The target was small ribosomal subunit protein bS6.

Target sequence: MAKYEILYIIRPNIEEEAKNALVARFDSILTDNGATVVESKDWEKRRLAYEIQDFREGLYHVVNVEANDATALNEFDRLSKINGDILRHMIVKLDA

Starting minibinder: PIPIISIDEDGFDPVIEITSERIYKRIMKLLRKSDNPELKDIAELIERFYKKYGPNIIIRFRLN

The predicted pose of the binder on its target:
């Protein structure tokens, strides 16, 4: 069982209900592919970065995940890359 | 000492393995030297993870 933390950044202009649906969808992607979502929460309110040009703002969301293999993480990675509302994601494998 | 950046087995995204503070500092220096704002943003995120979890982490991220 490996532990991961996923951070992803959502477009700041997204409507709150659409953001909530996106978060729920990506949590389900993880659980549907064999992972356990230990915690899924907003990291920052609505703005974070001031000094990064096209990415000065975003809605940061953090998910703590446990999985026996990389299947769920790879599916998360794939789907987040094609989602126009996700600006960036980062997957950190802990205790590696 | 050589920083470790590799392409993971399921894709072509960069993978950074941080096994010590020395490696962390070297990776951060390399990322912060770049004029690419994407890499500067990534450097801030890596700093957050290192401060929270310390060494012995593997970070996979997407470049646009």
């Amino acid at each position: 069982m490996a532990k991961y933390e996923i951070l992803y950044i959502i477009r700041p202009n997204i409507e709150e209900e659409a953001k909530n649906a996106l978060v729920a969808r990506f949590d389900s992607i993880l659980t549907d592919n064999g992972a356990t979502v230990v915690e899924s929460k907003d990291w920052e309110k609505r703005r974070l970065a001031y000094e990064i040009q096209d990415f000065r703002e975003g809605l940061y969301h953090v998910v703590n995940v446990e999985a026996n293999d990389a299947t769920a993480l790879n599916e998360f990675d794939r789907l987040s890359k094609i989602n126009g509302d996700i600006l960036r994601h980062m997957i950190v494998k802990l205790d590696a | 000492p050589i920083p470790i950046i590799s392409i993971d087995e399921d894709g072509f995204d960069p993978v950074i393995e941080i096994t010590s503070e020395r490696i962390y500092k070297r990776i951060m220096k390399l990322l912060r030297k770049s004029d690419n704002p994407e890499l500067k943003d990534i450097a801030e995120l890596i700093e957050r993870f290192y401060k929270k979890y310390g060494p012995n982490i593997i970070i996979r991220f997407r470049l646009n």

All structures and binding effects here are model predictions, and experiments might show something different.

## Variant 1: Positions 49 and 53

Pairing p.Phe49Trp with p.Tyr53His in the binder was predicted to be strongly unfavorable for binding bS6. On the binder's second helix, Phe49 had rested against target Glu5, Leu7, Met90 and Val92, while Tyr53 hydrogen-bonded to Glu5 and touched target Leu94. The variant could not be placed reliably. The bulkier tryptophan may have crowded the target's sheet, but neither change was tested alone. The starting design remained the template, the base for further changes.

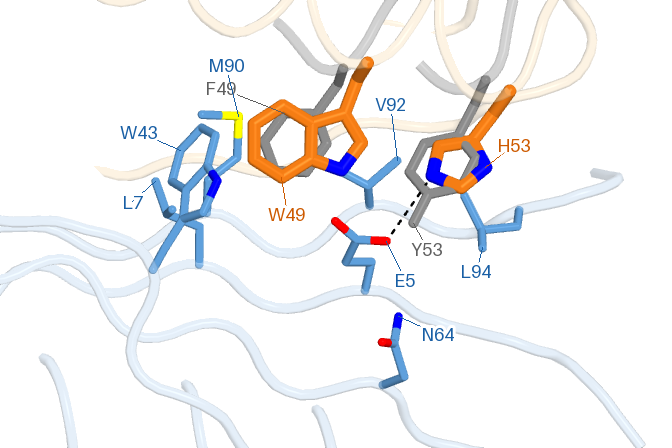
Binder changes p.Phe49Trp and p.Tyr53His, with old side chains in gray, new ones in orange, and target residues including Glu5, Met90 and Leu94 in blue. Dashes in these pictures mark polar contacts in a single prediction; a bond that most other predictions lack is treated as absent in the text.

## Variant 2: Position 10

The p.Asp10Tyr mutant was classified as affinity-enhancing in the predictions. Asp10, in a binder loop, had no lasting contact with the target. Tyrosine lay against target Asn74 and hydrogen-bonded to it, probably because its ring carried a polar group farther than aspartate could reach. This became the template.

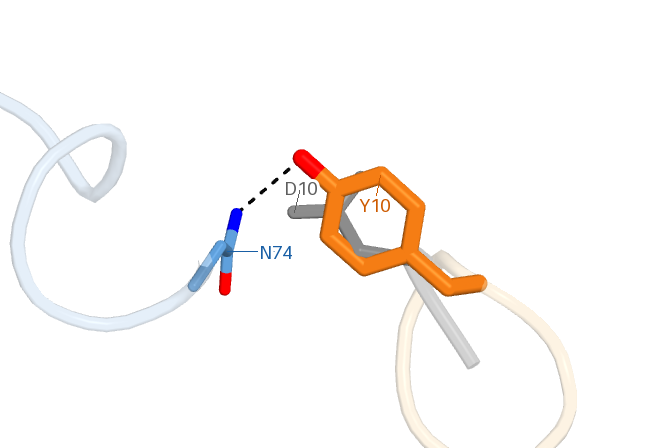
Binder change p.Asp10Tyr with target Asn74.

## Variant 3: Positions 48 and 60

Our calculations indicated that p.Arg48Leu with p.Arg60Lys disfavored complex formation. On the binder's helix, Leu48 still touched target Trp43 but gave up arginine's contact with target Leu7 and salt bridge to Glu5. On the binder's third strand, Lys60 traded a hydrogen bond to target Asn74 for a salt bridge to Asp77, close to the target's positively charged Lys81. Binder Ile42 also lost contact with target Met90. The losses apparently outweighed the gain, and the template stayed.

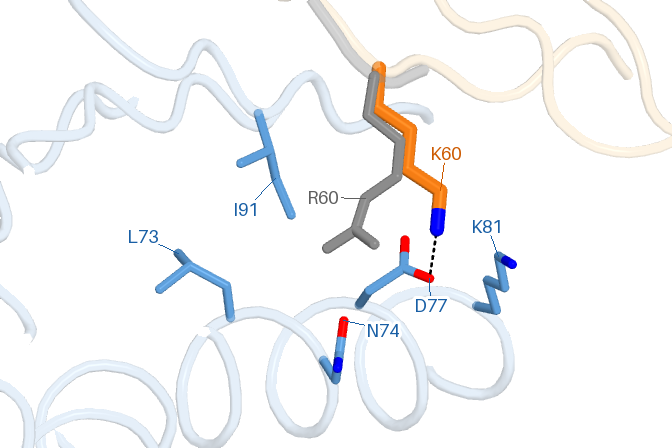
Binder change p.Arg60Lys with target Asn74, Asp77 and Lys81.

## Variant 4: Positions 10, 40 and 53

For p.Tyr10Leu, p.Lys40Ala and p.Tyr53Phe together, the prediction was strongly unfavorable. No dependable complex emerged. Binder Lys40 had no regular partner, but Tyr10 and Tyr53 had hydrogen-bonded to target Asn74 and Glu5, respectively. Their replacements lacked hydroxyl groups, which may have contributed. None of the changes was kept.

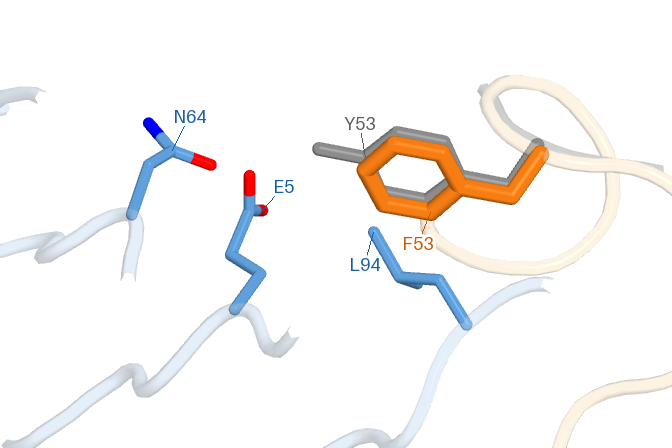
Binder change p.Tyr53Phe with target Glu5, Asn64 and Leu94.

## Variant 5: Position 40

The model classed p.Lys40Arg as roughly affinity-neutral. The change preserved a positive charge on the binder's helix, and neither side chain consistently reached the target. A new hydrogen bond from binder Tyr53 to target Asn64 brought no clear benefit, so the template was unchanged.

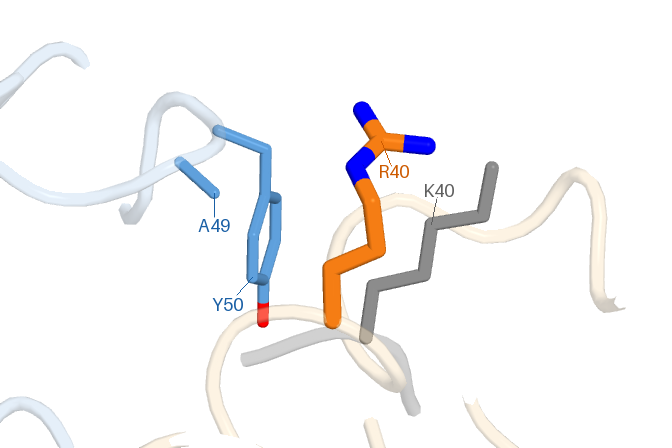
Binder change p.Lys40Arg with target Ala49 and Tyr50.

## Variant 6: Positions 10, 49 and 62

Our calculations indicated that combining p.Tyr10Glu, p.Phe49Lys and p.Arg62Asp was about neutral toward complex formation. Binder Glu10 only grazed target Asn74. Binder Lys49 lost target Leu7 but formed a salt bridge to Glu5 while still lying against Met90 and Val92, as its long, charge-tipped chain allowed. In the binder's terminal loop, Asp62 left target Lys81, met Arg88 and hydrogen-bonded to the His89 backbone. Gains and losses may have canceled out, and the template stayed.

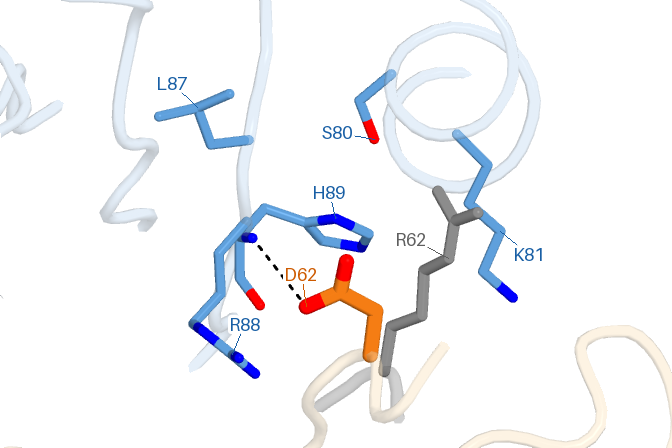
Binder change p.Arg62Asp with target Lys81, Arg88 and His89.

## Variant 7: Positions 48 and 62

The pair p.Arg48Lys and p.Arg62Lys was computed to be highly unfavorable. Binder Lys48 retained target Trp43 but lost Leu7 and the Glu5 salt bridge. Binder position 62 exchanged a hydrogen bond to target Lys81 for one to Arg88, and binder Ile42 came away from target Met90. Preserving charge was evidently not enough, although these shifts did not fully explain so large a drop. Both changes were discarded.

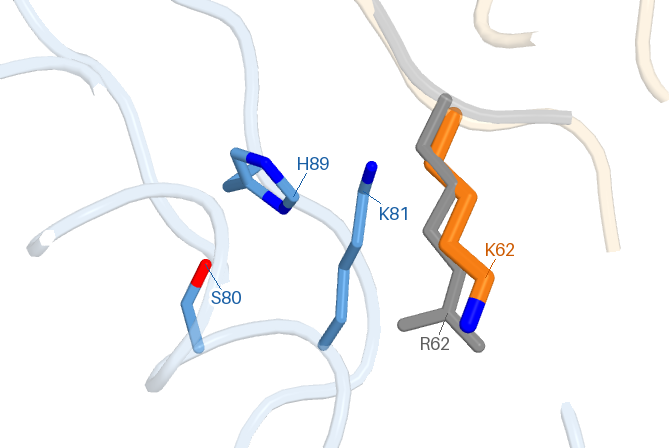
Binder change p.Arg62Lys with target Ser80, Lys81 and His89.

## Variant 8: Positions 49 and 60

The mutant carrying p.Phe49Ile and p.Arg60Lys was predicted to be about affinity-neutral. Of phenylalanine's partners, the binder's smaller Ile49 kept only target Val92. Binder Lys60 again swapped target Asn74 for an Asp77 salt bridge near Lys81, and binder Tyr53 gained a hydrogen bond to target Asn64. These polar contacts may have offset the reduced packing. The template stood.

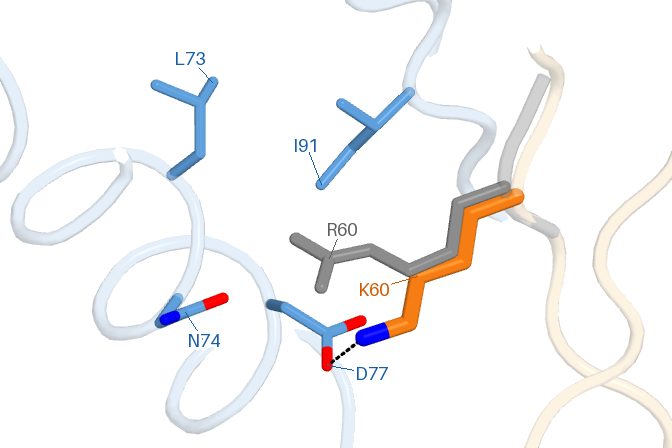
Binder change p.Arg60Lys with target Asn74, Asp77 and Ile91.

## Variant 9: Positions 40, 60 and 62

Our calculations indicated that p.Lys40Arg, p.Arg60Lys and p.Arg62His together favored complex formation. Binder Arg40, neutral by itself earlier, still had no regular partner. Binder Lys60 bridged to target Asp77 and kept its backbone bond to Ile91, this time without approaching Lys81. Binder His62 leaned on target Lys81, giving up arginine's hydrogen bond there and its His89 contact. The salt bridge and less positive charge beside Lys81 plausibly helped, though neither was isolated. All three changes entered the template.

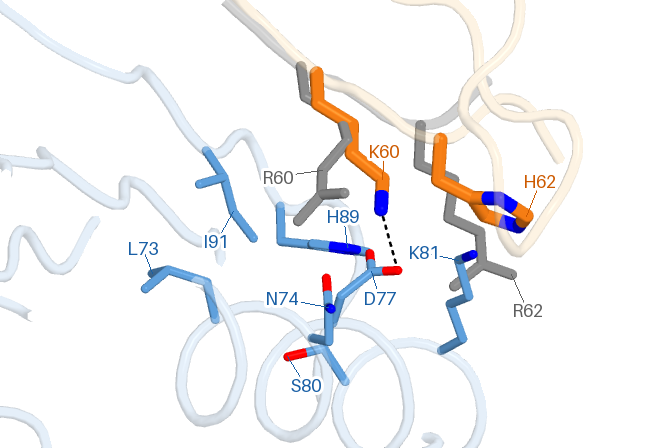
Binder changes p.Arg60Lys and p.Arg62His with target Asp77, Lys81 and His89.

## Variant 10: Positions 56 and 62

For p.Asn56Arg with p.His62Lys, the modeled effect was strongly unfavorable. Binder Asn56 had paired its backbone with target Asp95 and Ala96, and binder His62 had touched target Lys81. Restoring a positive charge there could have caused repulsion, but there was no trustworthy complex to inspect. The template was retained.

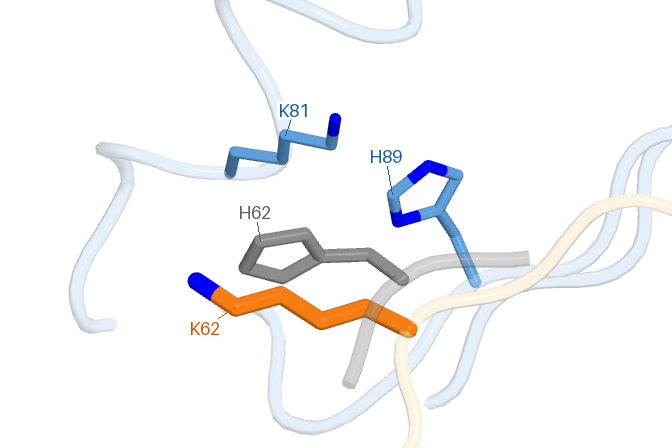
Binder change p.His62Lys with target Lys81 and His89.

## Variant 11: Positions 49 and 56

The model classed p.Phe49Met plus p.Asn56Trp as sharply affinity-reducing. Yet binder Met49 kept all of phenylalanine's partners, and binder Trp56 preserved the backbone pairing while adding packing against target Ala96. Binder Lys60 now sat near the like-charged target Lys81, but the contacts offered little explanation for such a loss. Neither change was kept.

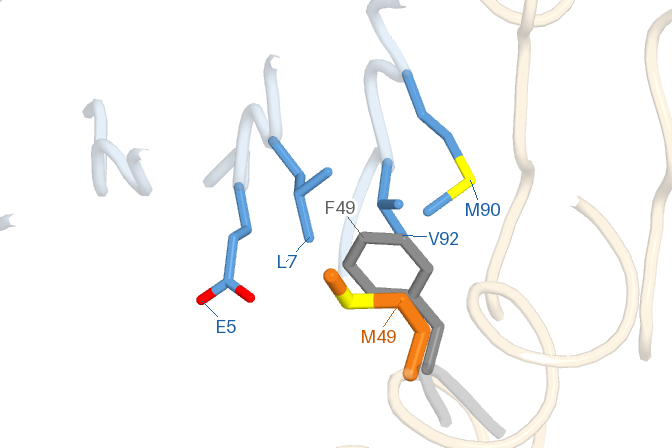
Binder change p.Phe49Met with target Glu5, Leu7, Met90 and Val92.

## Variant 12: Position 64

According to our calculations, p.Asn64Phe disfavored complex formation. The binder's last residue only brushed target Leu87 in either form, so the hydrophobic ring probably found little to bury itself against. Elsewhere, binder Asp41 lost its salt bridge to target Arg88. The template kept asparagine.

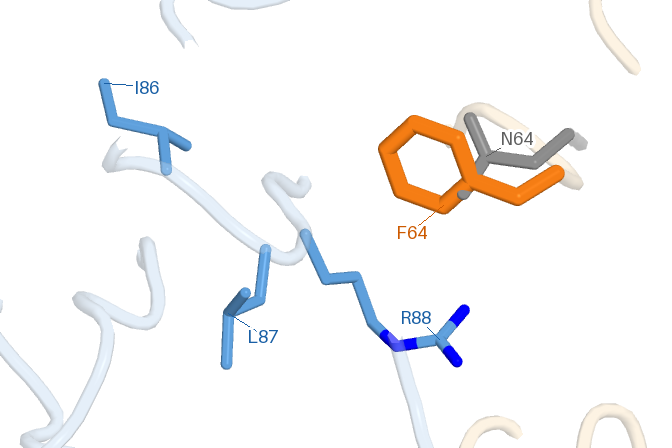
Binder change p.Asn64Phe with target Ile86, Leu87 and Arg88.

## Variant 13: Positions 57 and 62

Combining p.Ile57Met and p.His62Tyr was predicted to be very unfavorable. Binder Ile57 had contacted target Val92 and Leu94, whereas methionine met only Val92. Binder Tyr62 added packing and a backbone hydrogen bond with target His89, while binder Lys60 drew near target Lys81. The added contacts apparently could not compensate, and the template stayed.

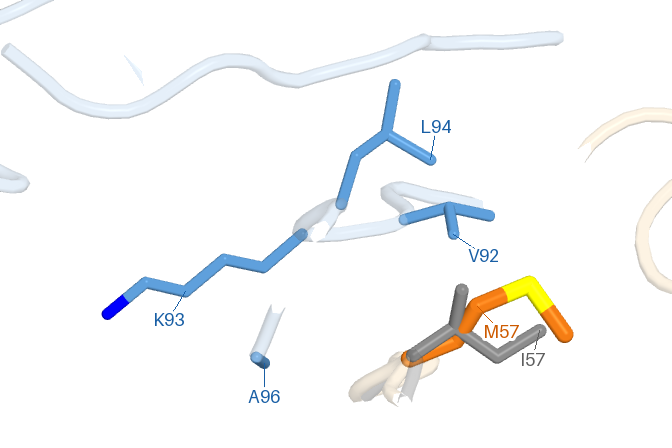
Binder change p.Ile57Met with target Val92 and Leu94.

## Variant 14: Positions 57 and 60

The p.Ile57Met and p.Lys60Arg mutant was computed to be affinity-reducing. Binder Met57 again missed target Leu94, and binder Arg60 gave up the salt bridge to target Asp77 for a hydrogen bond to Asn74. Branched isoleucine may suit this strand better than flexible methionine, although that change never appeared alone. Neither change was carried forward.

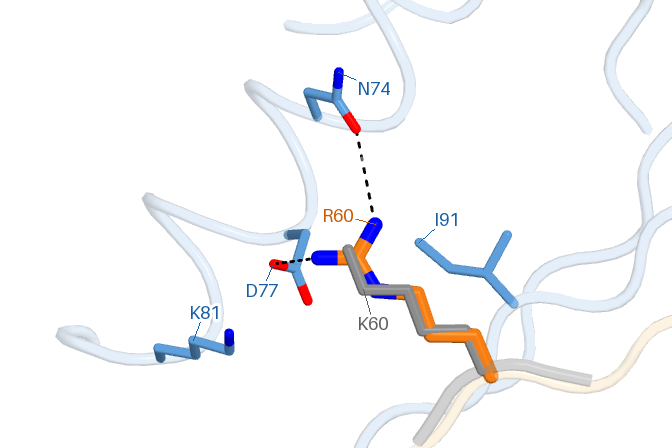
Binder change p.Lys60Arg with target Asn74, Asp77 and Ile91.

## Variant 15: Positions 38 and 45

Our calculations indicated that p.Glu38Trp with p.Leu45His strongly disfavored complex formation. The model found no convincing bound arrangement. On the binder's helix, Glu38 had formed a salt bridge to target Arg88, and Leu45 had nestled against target Leu7 and Met90. Removing the charge, putting a polar ring on a hydrophobic patch, or both could have been responsible. The template stood.

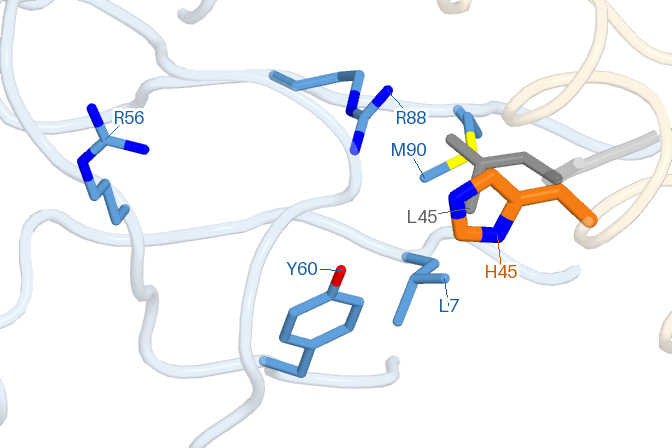
Binder change p.Leu45His with target Leu7, Arg88 and Met90.

## Variant 16: Positions 41, 48 and 57

For p.Asp41Gln, p.Arg48Met and p.Ile57Asp, the prediction was strongly unfavorable. The binder's placement became uncertain. Its Asp41 had bridged to target Arg88, its Arg48 had touched target Leu7 and Trp43, and its Ile57 had covered target Val92 and Leu94. Aspartate against that last hydrophobic surface was a plausible culprit, though not an isolated one. All three changes were dropped.

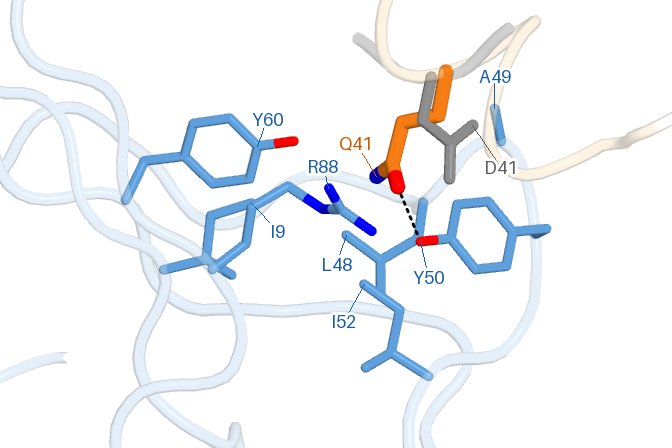
Binder change p.Asp41Gln with target Ile9, Tyr60 and Arg88.

## Variant 17: Positions 48 and 53

The model classified p.Arg48Val with p.Tyr53His as affinity-enhancing. Binder Val48 left target Leu7, kept Trp43 and, along with binder Leu45, picked up target Phe55. Binder His53 preserved the hydrogen bond to target Glu5 and the contact with Leu94. New hydrophobic packing may have outweighed the loss of binder Asp41's salt bridge to target Arg88. Histidine's acceptance here also cast suspicion on the tryptophan in variant 1, although the background differed. Both changes joined the template.

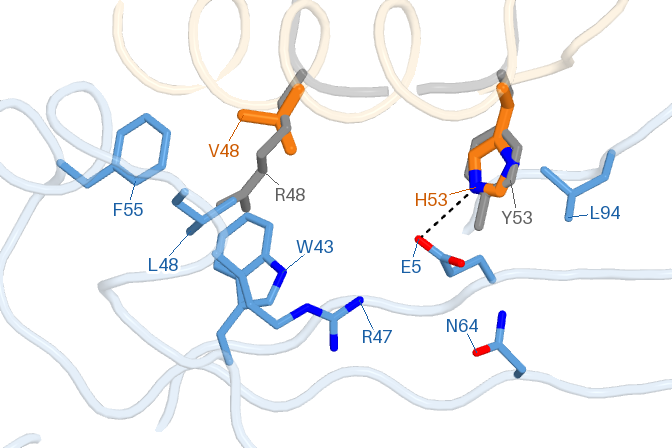
Binder changes p.Arg48Val and p.Tyr53His with target Glu5, Trp43, Phe55 and Leu94.

## Variant 18: Positions 1 and 49

Our calculations indicated that p.Pro1Gly with p.Phe49Ile favored complex formation. The binder's first residue had no lasting target contact either way. Binder Ile49 kept target Met90 and Val92 but released Leu7 and Glu5. Binder His53 now packed against Glu5, while binder Leu45 lost target Phe55. The smaller side chain may have let the helix settle differently, but the contacts did not clearly explain the gain. Both changes were kept.

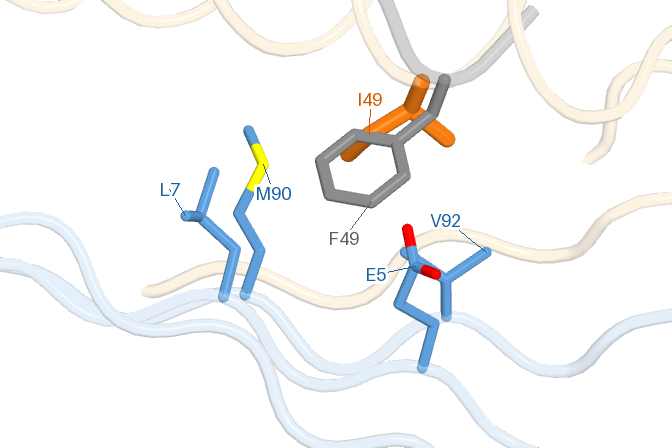
Binder change p.Phe49Ile with target Glu5, Leu7, Met90 and Val92.

## What bS6 wants from a binder

Variant 18 was the best design overall, predicted to be far better than the start and with a confidently modeled interface. It carried p.Pro1Gly, p.Asp10Tyr, p.Lys40Arg, p.Arg48Val, p.Phe49Ile, p.Tyr53His, p.Arg60Lys and p.Arg62His.

Final sequence: GIPIISIDEYGFDPVIEITSERIYKRIMKLLRKSDNPELRDIAELIEVIYKKHGPNIIIKFHLN

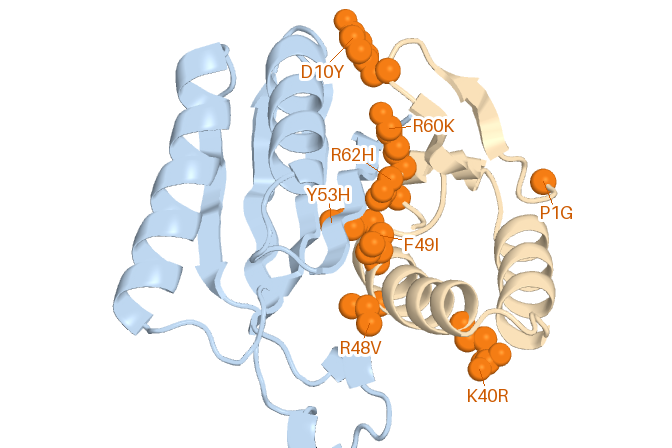
The final complex, with the target in pale blue, the binder in pale orange and side chains that differ from the start as orange spheres.

The predictions favored a binder strand, positions 56 to 60, whose backbone paired with target Ile91, Lys93, Asp95 and Ala96, with isoleucine at 57 covering target Val92 and Leu94. Alongside it, they favored aliphatic side chains at helix positions 42, 45, 48 and 49, facing target Leu7, Trp43, Met90 and Val92.

Around that core, the preferred design matched binder Glu38 to target Arg88, binder Asp13 to target Lys81, and binder Lys52 and a hydrogen-bonding ring at 53 to target Glu5. Binder Lys60, bridging to target Asp77, did best in company with His62. Tyrosine at binder position 10 was the only change to help by itself, though its contact with target Asn74 was not a steady feature of the final interface.

The predictions argued against polar residues at binder positions 45 and 57, lysine at 62, tryptophan at 49, large side chains at 56 and phenylalanine at 64. Only the last was tested alone, so the other warnings are more tentative.